# Fitting a minibinder to a DUF721 protein

The starting design was a 79-residue, three-helix minibinder lying against a mostly helical surface of a DUF721 domain-containing protein from *Thermoflexibacter ruber*.

Target sequence: MRQSEVSSLGEAIDAYLKAYRLKDRYQEAGIVVSWTELMGAPIARYTQRIFIKNKTLFVEISSAPLKNELLMSKNQIIKILNQNAGGNLVEEVIFL

Starting design: MSKKLKKALKKYKKVKKKIEKIMAEVPGGVEDANPEQMKELEKLAKELYELASAVMVEYAKEPADESEEEVIDAFKKNQ

The two are predicted to dock like this:
Amino acid sequence: MRQSEVSSLGEAIDAYLKAYRLKDRYQEAGIVVSWTELMGAPIARYTQRIFIKNKTLFVEISSAPLKNELLMSKNQIIKILNQNAGGNLVEEVIFL
Amino acid sequence: MSKKLKKALKKYKKVKKKIEKIMAEVPGGVEDANPEQMKELEKLAKELYELASAVMVEYAKEPADESEEEVIDAFKKNQ
């Protein structure tokens, strides 16, 4: 194995990791805005935190009654968010 | 909608379109972007995330007359 081949492999791995982090950041930005637009301003007003990690969406809702209603509709929320994203972006939702 | 929220949304959408335009020029996906495209995409993605966060913050500041119960009732009707 030549030295240039080893160096090229390291560069390819680094480029792949950068592309992955780029996709992750783009996706996270999209979910924040998508939540806001799909749920509407009133629900967004009660949303304290929202982020996605490993296809799990974490949402903090400052209203316990609203959180309970959203939790009861978890599967529908997942479906709508994925339809809007055009893929399998969210597999699980956890209300904090 | 407040002027700050409209501005943040407009800027968010503009940056998003820039990213999408660059990605459309890369047929194999972002993994095949050249170093110059990757550098620009990284800059735009960071900006996009910051703008998305700003949109969320400004949305939370929108004036609203709906009570908590009215918000819940509206959500239930839209199921």

Every structure and binding outcome described here was computed, with no experimental measurement behind it.

Binder helix 1 gathered K16, I19 and E20 around target Y26, and the following loop lay against target A19, L22 and K23. Helix 2 ran along the target from A19 past V32 to A44. Helix 3 set F75 among the hydrophobic side chains of target M39, I43 and L70. Each trial changed the working design, meaning the best one so far.

## Around target Y26 and along the binder's helices

The first trial, M23F, left the ranking about the same. In helix 1, methionine had made no consistent target contact, while phenylalanine reached target Y26. Elsewhere, binder V71 lost touch with target L66. The swap was not kept.

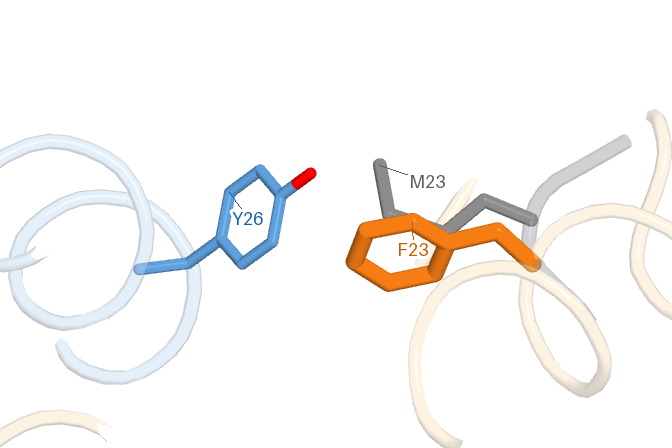
M23F beside target Y26, with the old side chain in gray, the new one in orange and the target in blue. Here and below, any dashes link polar atoms that lie close in one sampled model; the text counts only contacts that most of the models share.

With V57K, predicted affinity hardly moved. Neither side chain at this helix 2 position engaged the target steadily, which probably explains why the added charge mattered so little.

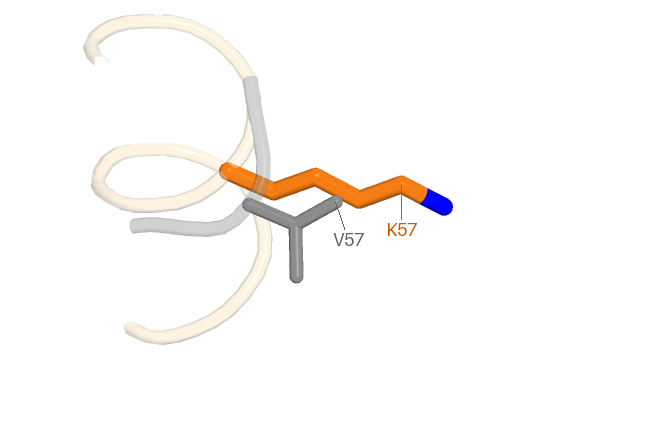
V57K, with no target residue near enough to draw.

V71I ranked level with the starting design. The larger helix 3 side chain stayed on target P42 and exchanged target L66 for Y46, apparently an even trade of hydrophobic contacts.

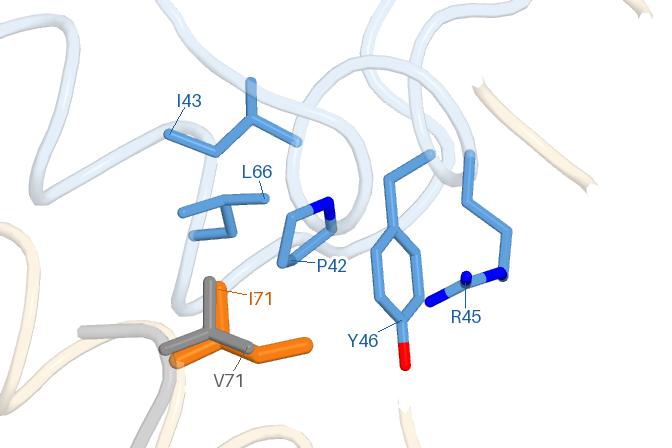
V71I among target P42, Y46 and L66.

K16M was predicted to bind more weakly. Methionine rested on target Y26 as lysine had, but neighboring binder E20 lost its hydrogen bond to that tyrosine, and binder V71 left target L66. Lysine may have helped organize the polar contacts around Y26.

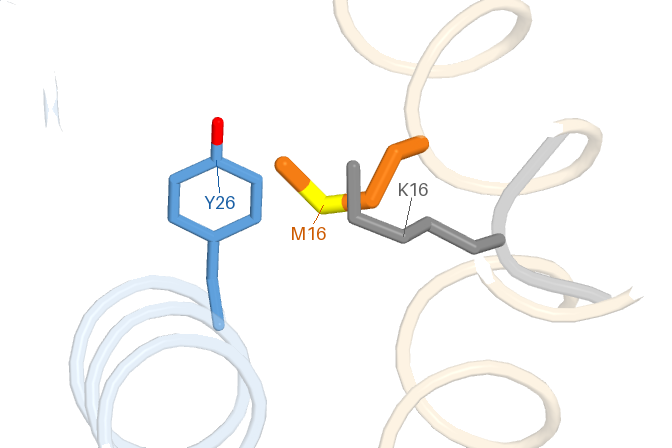
K16M next to target Y26.

K76I made no real difference to the modelled interface. Both side chains lay against target E69, suggesting that the positive charge here on helix 3 contributed little.

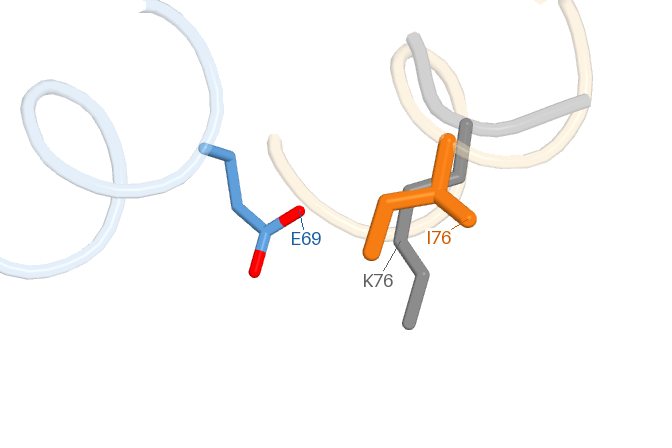
K76I alongside target E69.

## The loops and the tail

M38E+A64F ranked about the same. In helix 2, position 38 gave up its packing against target A19 and only grazed target K18 and L22. The loop phenylalanine kept alanine's contact with target R45 and added P42. A loss and a gain may have cancelled, but neither swap was tested alone.

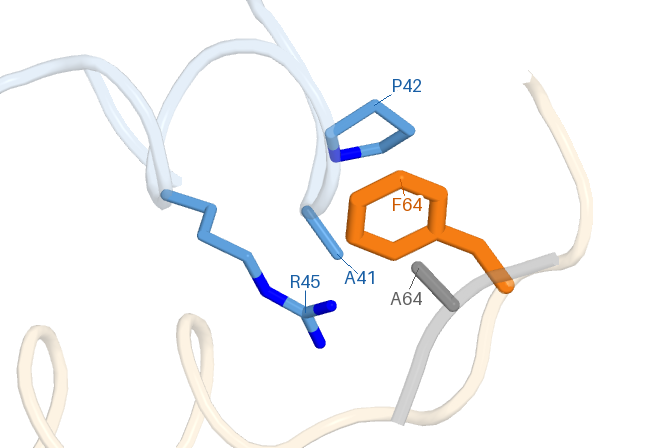
A64F near target A41, P42 and R45.

Predicted affinity held steady with Q79T. The binder's terminal glutamine had hydrogen-bonded to target S73, which the shorter threonine merely brushed, so that bond seemed dispensable.

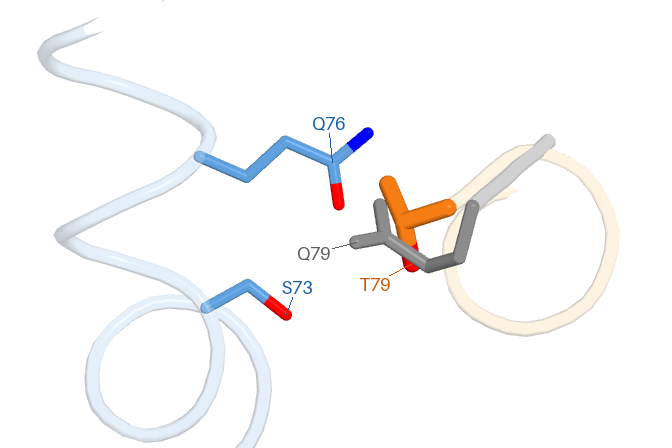
Q79T with target S73 and Q76.

V30W improved the modelled interface and replaced the start as the working design. Valine, in the loop after helix 1, had touched target A19, L22 and K23. Tryptophan spanned target L22, K23 and Y26, while binder E42 gained a salt bridge to target K18. The broad ring's coverage plausibly helped outweigh the losses, which included the salt bridge from binder E31 to target K23.

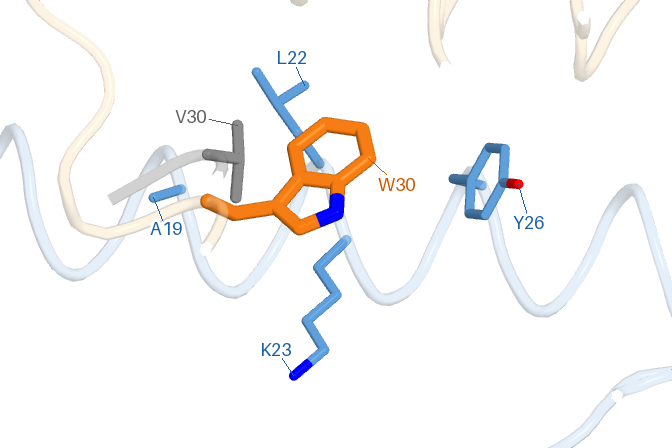
V30W against target A19, L22, K23 and Y26.

## Helices 2 and 3 and the loop between them

V71N ranked worse than the working design. Valine had sat against target P42, whereas asparagine found no stable partner, and binder A64 and E68 lost contact with target R45 and Y46, respectively. Since isoleucine had been tolerated, the proline's nonpolar ring appeared to favor a hydrophobic neighbor.

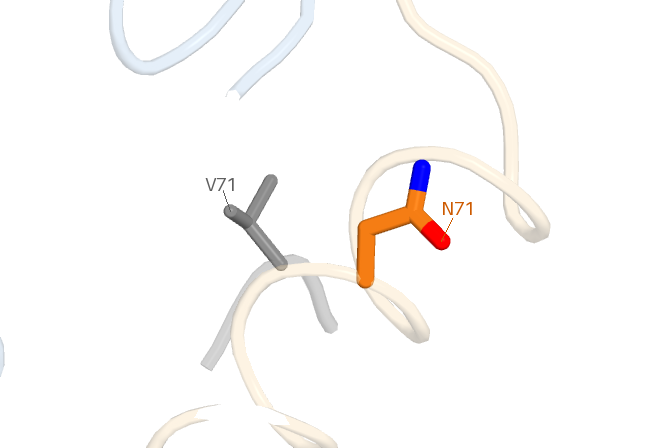
V71N, with the old binder overlaid on the new pose and no target residue close enough to draw.

For M38R+M56L, predicted affinity was lower. Binder M38 had packed against target K18 and A19, but arginine only skimmed the surface, and the salt bridge from binder E42 to K18 disappeared. Leucine at 56 retained target T36 and T47 while losing V32 and I50. A positive charge near target K18 may have been unfavorable, though this trial could not separate the swaps.

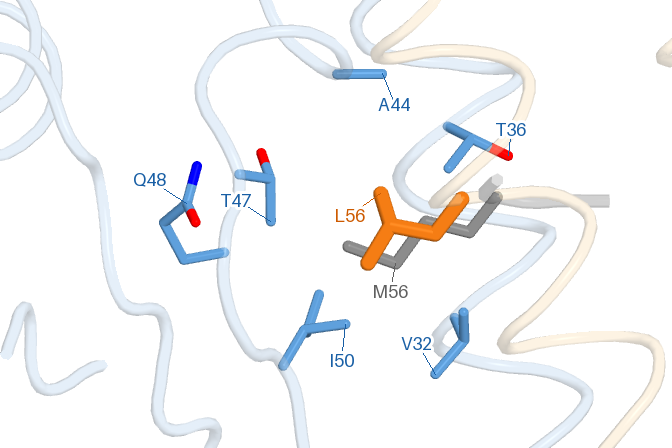
M56L amid target V32, T36, T47 and I50.

F75W was predicted to bind about as tightly as the working design. Tryptophan kept phenylalanine's contacts with target I43, L70 and S73, lost E69, reached M39 and I77, and hydrogen-bonded to S73. The site seemed to accept either ring, and F75 stayed.

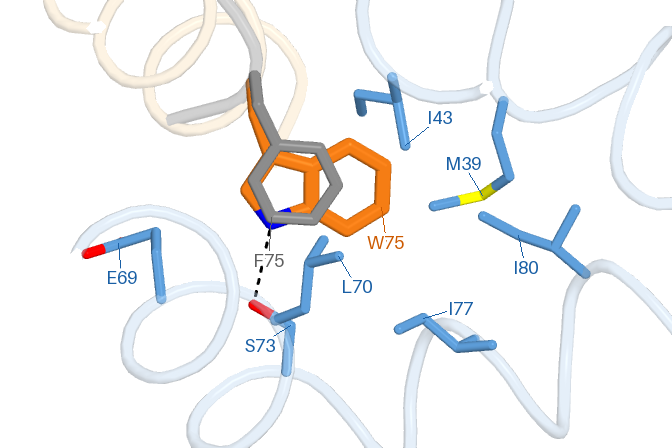
F75W surrounded by target M39, I43, L70, S73 and I77.

The ranking was essentially unchanged by E66M. This loop position traded a salt bridge with target R45 for nonpolar contact with target P42, to no evident advantage.

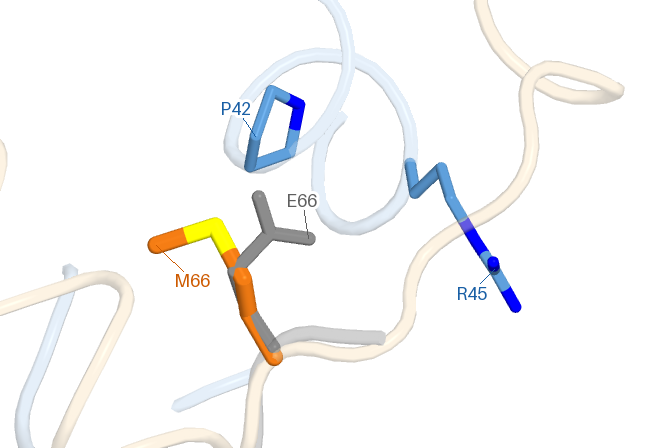
E66M beside target P42 and R45.

Y49Q ranked better and joined V30W in the working design. The helix 2 tyrosine had leaned on target R25 and E28, while glutamine touched only R25. A flexible polar side chain may suit that charged patch, but the contacts alone did not explain the gain.

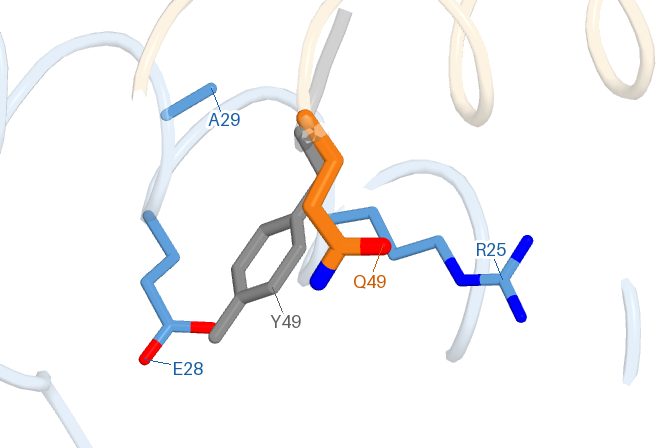
Y49Q facing target R25, E28 and A29.

## The surface around target T36

Y59M+I72V was predicted to bind more tightly, and both swaps were carried forward. Methionine kept tyrosine's contacts with target T36, G40 and A41 and exchanged E37 for A44, while binder V55 shifted from target V33 to T36. Valine at 72 met target P65, L66 and E69 just as isoleucine had. Flexible methionine may fit better over small residues, although either swap could have produced the gain.

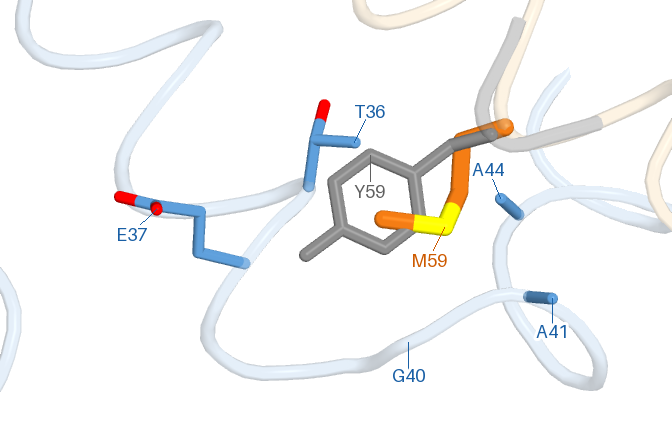
Y59M over target T36, E37, G40, A41 and A44.

With Y12R, the modelled interface deteriorated. The helix 1 tyrosine had covered target A29 and V33. Arginine kept V33, hydrogen-bonded to target T36 and formed a salt bridge with target E37, but binder K16 and E20 lost their hydrogen bonds to target Y26. The new polar links apparently could not replace those bonds and the ring's packing.

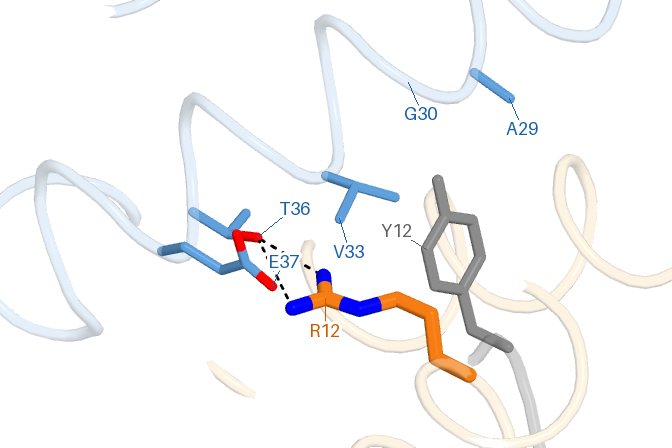
Y12R near target A29, V33, T36 and E37.

M56L on its own gave higher predicted affinity and entered the working design. Methionine had reached target V32 and I50, whereas branched leucine settled against T36, A44 and T47, perhaps complementing binder M59 nearby. This cast suspicion on M38R in the earlier pair, although the surrounding design had also changed since then.

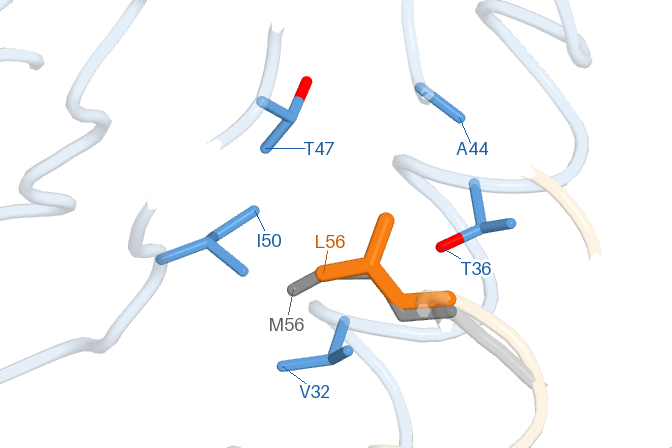
M56L with target V32, T36, A44, T47 and I50.

## Beside target L22

L41D ranked worse. Both side chains at this helix 2 position made only glancing contact with target L22, yet after the swap binder W30 lost its packing against target L22 and K23. Leucine may have supported that hydrophobic cluster in a way that charged aspartate could not.

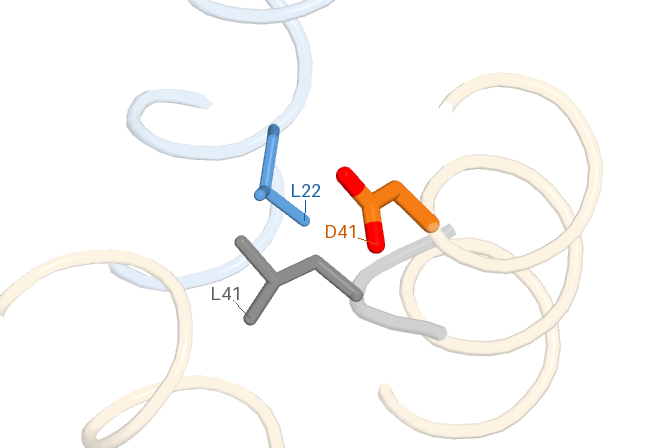
L41D next to target L22.

## What this target wants

The best design carried V30W+Y49Q+M56L+Y59M+I72V and ranked far better than the start, with a confidently predicted interface.

Final design: MSKKLKKALKKYKKVKKKIEKIMAEVPGGWEDANPEQMKELEKLAKELQELASAVLVEMAKEPADESEEEVVDAFKKNQ

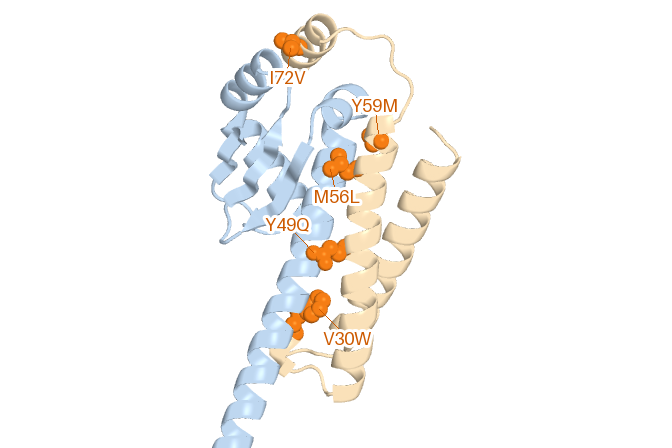
The final complex, with the target in pale blue, the binder in pale orange and the changed side chains as orange spheres.

Around target L22 and Y26, the predictions favored a large aromatic at binder position 30, leucine at 41, and K16 and E20 as hydrogen-bonding partners for the tyrosine. In the middle, they favored binder Y12 over target A29 and V33, glutamine at 49 beside target R25, and aliphatic side chains at 56 and 59 against target T36 and A44, though M59 was tested only together with V72. On helix 3, they favored a hydrophobic residue at 71 against target P42, and accepted either phenylalanine or tryptophan at 75.

The models argued against methionine at binder position 16, asparagine at 71, arginine at 12, aspartate at 41 and possibly arginine at 38. Extra contacts alone often left predicted affinity unchanged, and the swaps to avoid tended to disturb contacts made by other binder residues, especially around target L22 and Y26.